The target is an M67 family metallopeptidase from an Alphaproteobacteria bacterium. Its site comprises a helix with exposed hydrophobic side chains and the loops beside it, and the binder is a nanobody of 113 residues. All structures and binding outcomes here are computed rather than measured, and may be mistaken.

The target sequence is: MTVSAVSLAAADLAALARAAEETFPDEACAILEGTVTGTVVQVERVHLAPNVAADRRLAFEVDPRVLLRLHRELRGTPRDIVGVWHSHPDGNATPSATDFARTYDPSLAWIITGVTGAGATASRAFRVDSVAFAEVALTERRS

The starting nanobody is: DVQLVESGGGLVQPGGSLRLSCAASESISGFGAMAWYRQGPGEQRELVAVIYQNGITDYADSVKGRFTISRDNAKNMVYLLMSNLRPEDTAVYYCNRLLPAPWGQGTQVTVSS

In silico complex, binder last:
């Protein structure tokens, strides 16, 4: 299965942008909960998580307690962990070599938000393939 | 690029024991928490055991007291010792991080009733 798009509520995208701004100059991170419909990842909840990486300005590591809780809560439900979000404090919403070196399940979607001292810039979505991140559509749902 | 190879599965009678092994292609000391998952026929993959970097463990209720996860960072190995196996434990078993890396082939455990 190949992800072609990631869809999330406009309010959730705004909350991620605020988290990026509040966490700057460290990387912020979150876990994306939802479902997959065809090739579209439908994000239904966003779970902000502490970044527990040793050097949070350059890397992220999602707090494992958030991941464990979600694995337990979602078991037996139709929803799953479907992706990860993190911010780039250099303002660049492009995956880095460090991001790729941390190879994740290719079924997980990625959202990256650039952020600077002036605020959040752009958010972009990606899938992982065997050689690189490939950009996919990021669609906002309005209420 | 991390590769995870599971082994040690097989056919066992109820009440029996198996030890599963997971070999990582790179150092697991930097991975944080490691976990075992399983997937039965027609089921979703489920988390069964986790071991944190500091050695603390946690288990699904269905396996608590019967399964033991351990890690050997020097050898890049994670283990799952399974005791008192039941037919319900029949599944393909996978090791991974909590935010998963690409999945390995897994190892089949079959408990005949």

Residues are numbered sequentially along each chain, not by an antibody scheme. At the start, the binder's framework and CDR2 lie against the target helix at P64, L68, H71 and R72, while CDR3 reaches from that helix to the target loop spanning T103 to L108. Each mutant is made from, and compared with, the baseline, meaning the best design so far.

The predicted outcome of L98H for engagement of the target is a large loss. Binder L98, in CDR3, rests on target P64 and L67, and its backbone hydrogen-bonds to target H71. The mutant cannot be placed reliably, but a polar ring is plausibly a poor partner for this nonpolar patch.

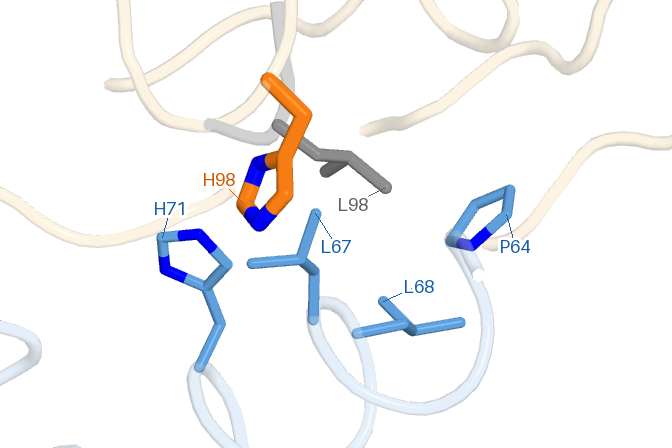
L98H is overlaid on the baseline pose near target P64, L67, L68 and H71, with the old side chain gray, the new one orange and target residues blue. Dashes in these pictures mark polar contacts in a single prediction; only those that persist from model to model count as bonds in the text.

A change is made to the binder, P102Y, and the outcome for modelled binding is a steep decline. This CDR3 proline sits against target T103, Y104 and P106. No dependable pose emerges with tyrosine, which adds bulk and may release a backbone constraint that shapes the loop.

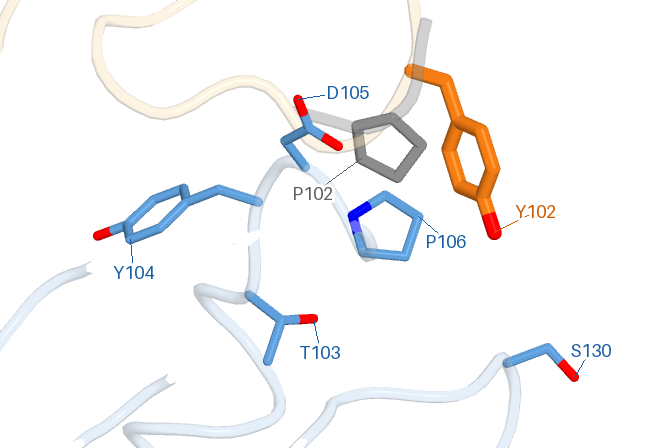
P102Y is shown with target T103, Y104, D105 and P106.

With L98R, the predicted affinity of the binder for the target falls sharply. A long, charged side chain replaces the leucine that covers target P64 and L67, and the binding geometry becomes uncertain. The cost of burying a charge there is a likely reason.

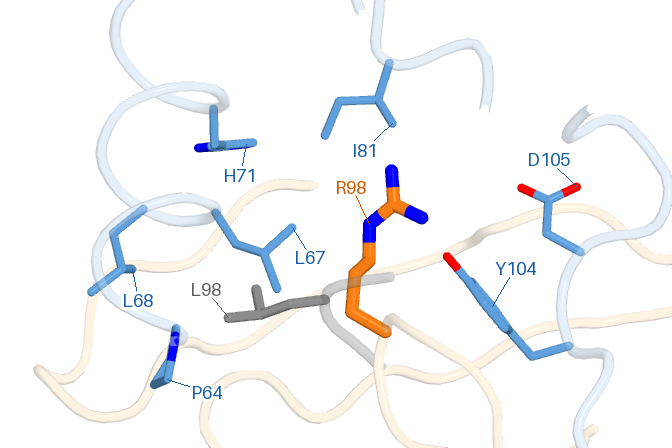
L98R is shown among target residues including P64, L67, H71 and Y104.

Introduced into the binder, P102L gives a computed affinity that is severely compromised. Leucine could in principle offer target T103, Y104 and P106 a nonpolar surface, as proline does, yet the mutant has no trustworthy pose. Hydrophobicity alone appears insufficient here.

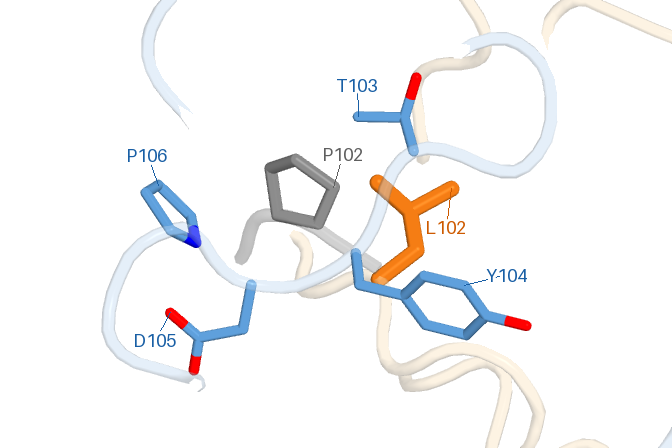
P102L is overlaid on the baseline pose beside target T103, Y104, D105 and P106.

The binder is next modified through V50I, and its expected affinity falls steeply. Binder V50, in CDR2, touches target L68. Isoleucine is only one methylene larger, which may point to a tight fit, but without a reliable complex the contacts cannot explain so large an effect.

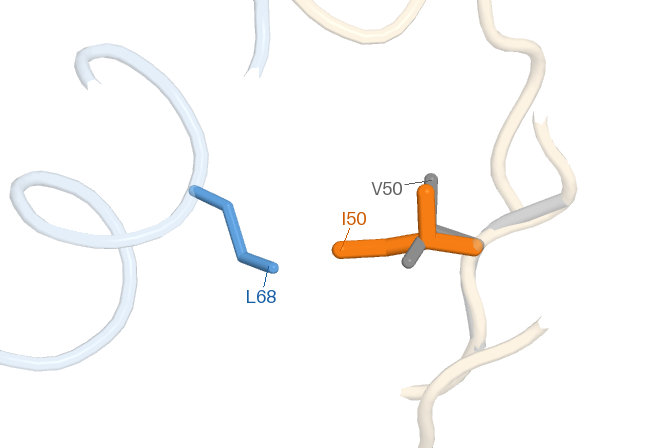
V50I is overlaid on the baseline pose next to target L68.

The predicted outcome of Y59F with L99A is a large loss of engagement. Binder Y59, in CDR2, only grazes target R72, whereas L99, in CDR3, nestles among target I31, L67, V84, Y104 and L108. The mutant's placement is unresolved. Stripping the leucine from that hydrophobic cluster is the likelier cause, although the edits are not separated.

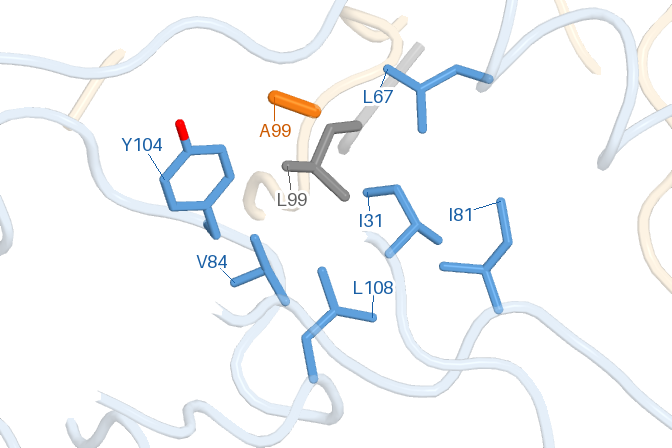
L99A is overlaid on the baseline pose among target I31, L67, I81, V84, Y104 and L108.

The change L98Q is made to the binder, and modelled binding declines greatly. Glutamine is uncharged and close to leucine in size, but would bring an amide to target P64 and L67, and it yields no convincing pose. Together with histidine and arginine, it suggests that this patch prefers an aliphatic partner.

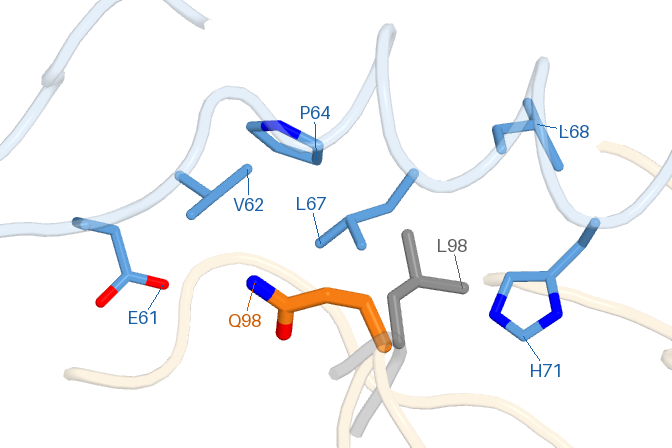
L98Q is overlaid on the baseline pose near target residues including P64, L67, L68 and H71.

With G30S, predicted affinity rises, and the mutant becomes the baseline. Neither glycine nor serine at this CDR1 position keeps a steady contact with the target, so the contacts do not explain the gain. Serine may restrict the loop's flexibility.

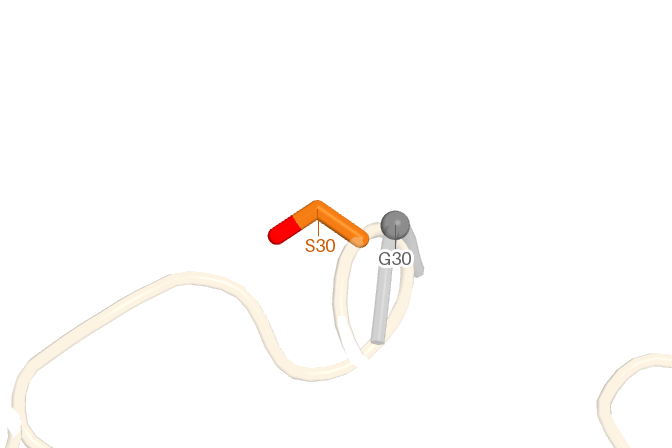
G30S is shown with no target residue near enough to be drawn.

Introduced into this baseline, A33Q gives a computed affinity that is reduced. Binder A33, in CDR1, scarcely reaches target P64, while glutamine lies against it and hydrogen-bonds to target E61. However, binder Y37 and the L98 backbone lose their contacts with target H71, and binder P102 leaves target T103. These losses seem to outweigh the local gain, and the mutant is set aside.

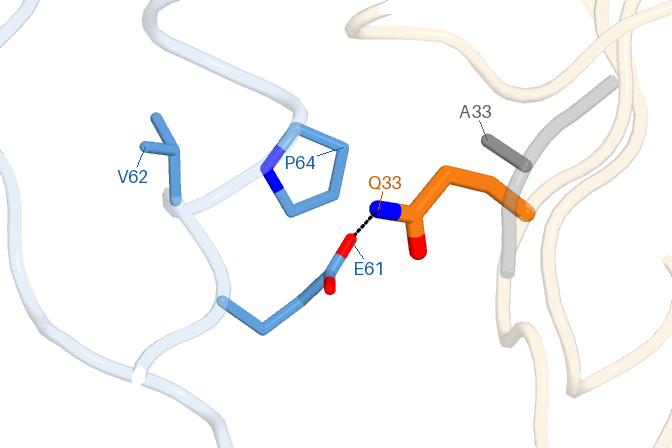
A33Q is shown with target E61, V62 and P64.

The binder is then modified through G32N, and its expected affinity rises. This CDR1 glycine has no lasting target contact, whereas asparagine leans on target P64. The added surface against the helix may more than repay the lost contact between binder V50 and target L68. G32N joins G30S in the baseline.

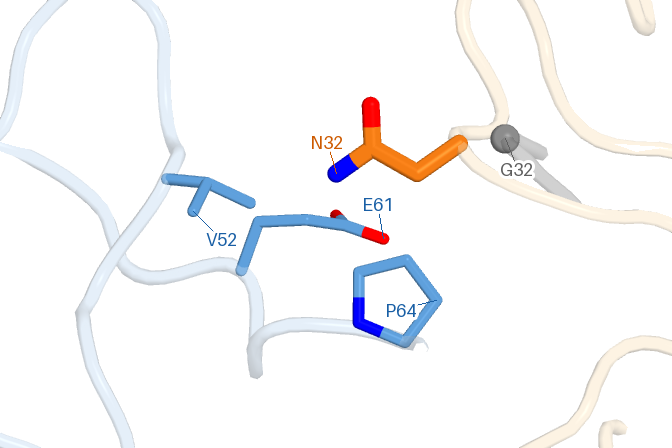
G32N is shown with target V52, E61 and P64.

The predicted outcome of A33Q with D58F is a large improvement in engagement, and both edits enter the baseline. In place of alanine's glancing contact with target P64, binder Q33 lies along target E61 and hydrogen-bonds to the V62 backbone. In CDR2, position 58 trades contact with target L68 and a salt bridge to R72 for packing against target P64 and R65, whose ring and aliphatic stem suit an aromatic side chain.

The wider interface also shifts. Binder Q44 gains a hydrogen bond to the target R79 backbone, binder E46 moves its packing from target R75 to H71, and binder L47 reaches target L67. Binder N32 and R97 give up packing against target P64 and Y104, respectively. Neither edit can take sole credit, since D58F is not tried alone and the single A33Q mutant lacks G32N.

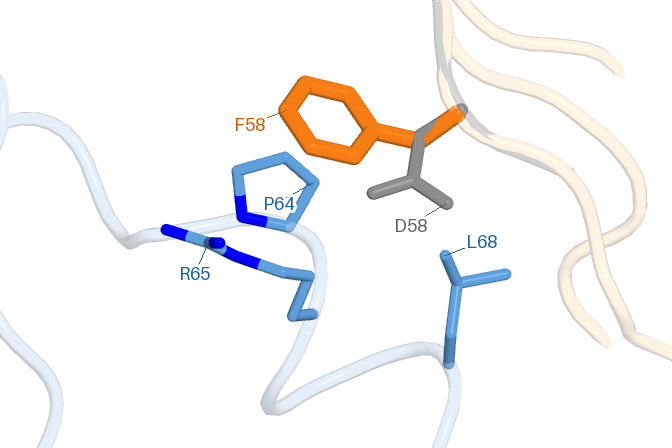
D58F is shown with the previous binder overlaid on the new pose, beside target P64, R65 and L68.

Two changes are made to the binder, F58E and P102I, and the outcome for modelled binding is a steep decline. Binder E58 forms a salt bridge with target R65 but lacks phenylalanine's contact with P64. Binder I102 holds no steady contact where proline meets target T103 and Y104. Although binder L99 gains target L67, binder D1, Q33 and Q44 each lose an interaction. Either edit, or both, could be responsible.

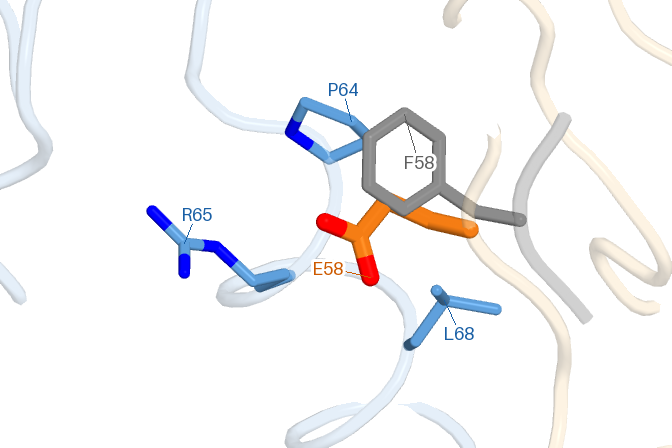
F58E is shown with target P64, R65 and L68.

With P102Y, now on the current baseline, predicted affinity falls sharply. Tyrosine keeps contact with target Y104 and hydrogen-bonds to its backbone, but gives up proline's packing against target T103. Binder D1 and R97 also lose their hydrogen bonds to that threonine, and binder Q44 loses one to target T77. Proline thus seems to help position other parts of the interface.

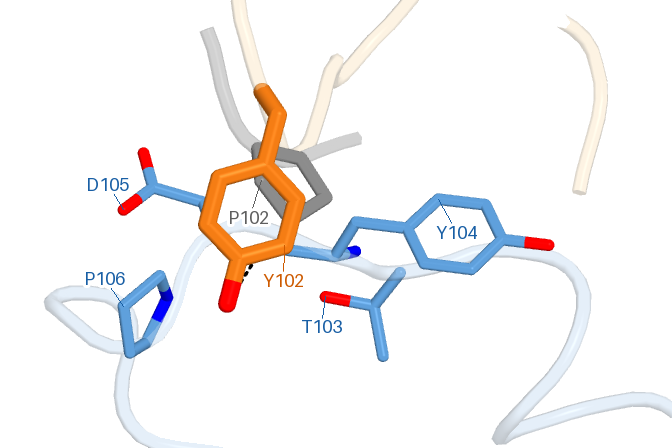
P102Y is shown beside target T103, Y104, D105 and P106.

Introduced together, Q33N and P102I give a computed affinity that is severely compromised. Asparagine may be too short to reproduce glutamine's contacts with target E61 and V62, and isoleucine replaces the proline lying against target T103 and Y104. No reliable complex is obtained, and the two effects cannot be disentangled.

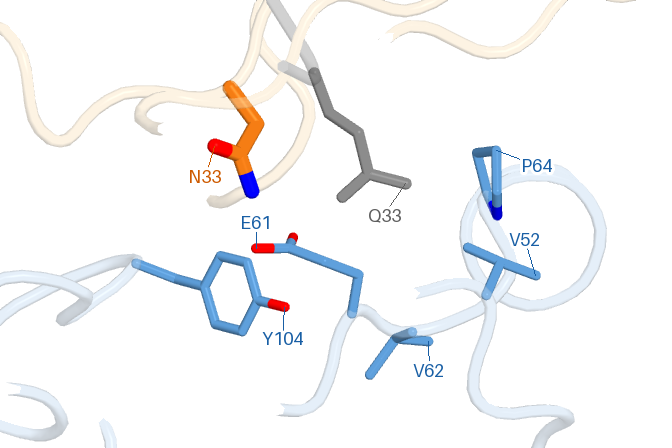
Q33N is shown with target V52, E61, V62, P64 and Y104.

The binder is modified in CDR3 through P100G and A101G, and its expected affinity falls. Binder P100 rests on target D105 and L108 and shares a backbone hydrogen bond with D105. G100 merely brushes target T103 to D105, as position 101 does both before and after. Nearby, binder L99 exchanges target F60 for I31, and binder P102 loses target Y104. Consecutive glycines probably loosen the loop, and new packing by binder Q44 and R97 does not appear to compensate.

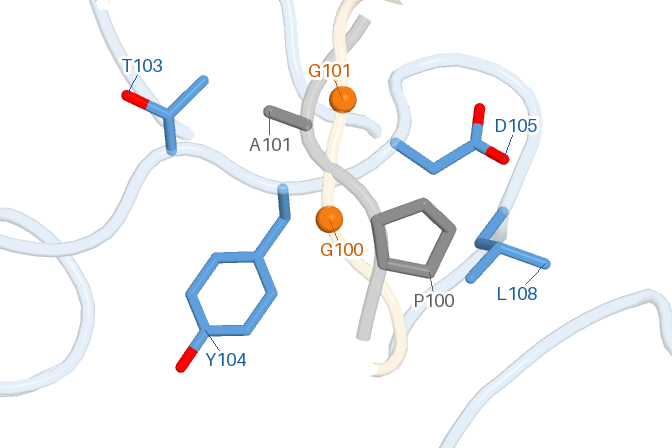
P100G and A101G are shown with target T103, Y104, D105 and L108.

The predicted outcome of L99R for engagement of the target is a large loss. In this baseline, binder L99 sits among target F60, V62, V84 and Y104. The mutant has no well-defined pose, consistent with a hydrophobic pocket that accommodates charge poorly.

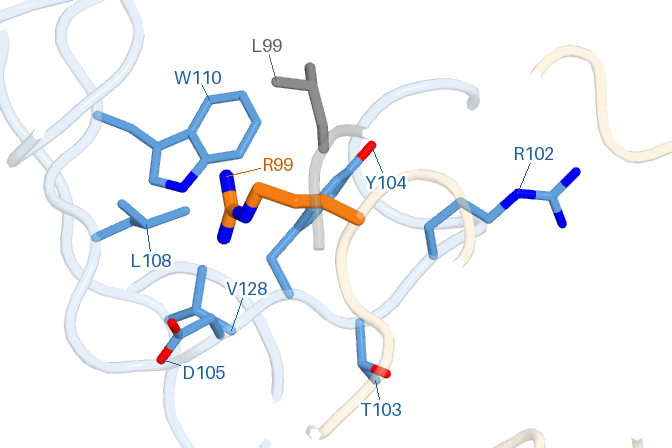
L99R is overlaid on the baseline pose near target residues including Y104, L108, W110 and V128.

The change Q33R is made to the binder, and modelled binding declines greatly. Arginine might be expected to pair with target E61, but no credible arrangement emerges. Its greater length may prevent the fit by which glutamine both lies along that glutamate and bonds to the target V62 backbone.

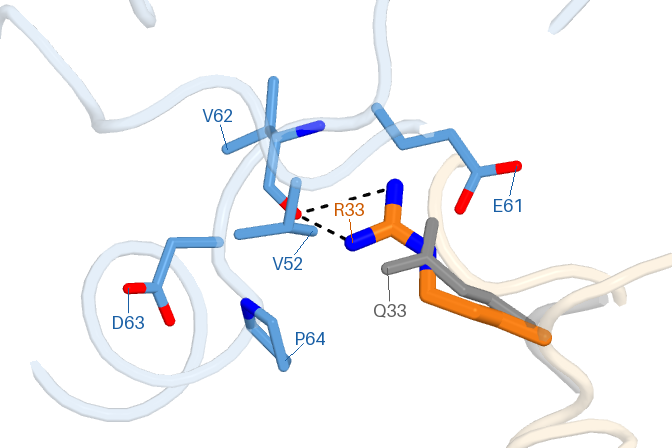
Q33R is shown with target V52, E61, V62, D63 and P64.

The best design overall carries G30S, G32N, A33Q and D58F. It is predicted to bind far better than the starting nanobody, and its interface is modelled with confidence.

Its sequence is: DVQLVESGGGLVQPGGSLRLSCAASESISSFNQMAWYRQGPGEQRELVAVIYQNGITFYADSVKGRFTISRDNAKNMVYLLMSNLRPEDTAVYYCNRLLPAPWGQGTQVTVSS

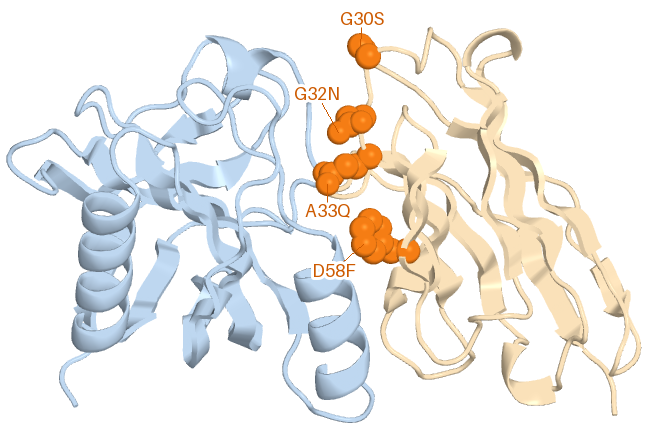
The whole final complex is shown with the target pale blue, the binder pale orange and the side chains that differ from the start as orange spheres.

For this target, the predictions favor a hydrophobic, constrained CDR3. Binder L98 covers target P64 and L67, binder L99 occupies the pocket at target F60, V62, V84 and Y104, and binder P100 and P102 meet the target loop beginning at T103. Along the helix, they favor nonpolar or aromatic side chains at binder L47, V50, Y52 and F58, flanked by salt bridges from binder E43 and E46 to target R75 and from binder D61 to target R72. In CDR1, they favor neutral polar residues: S30 near target R102, and N32 and Q33 at target E61, although Q33 is supported only alongside N32 and F58. They disfavor polar or charged replacements for the CDR3 leucines, loss of the prolines in that loop, isoleucine at binder position 50 and arginine at 33. A new hydrogen bond or salt bridge is not favored in itself, particularly where established contacts are lost along with it.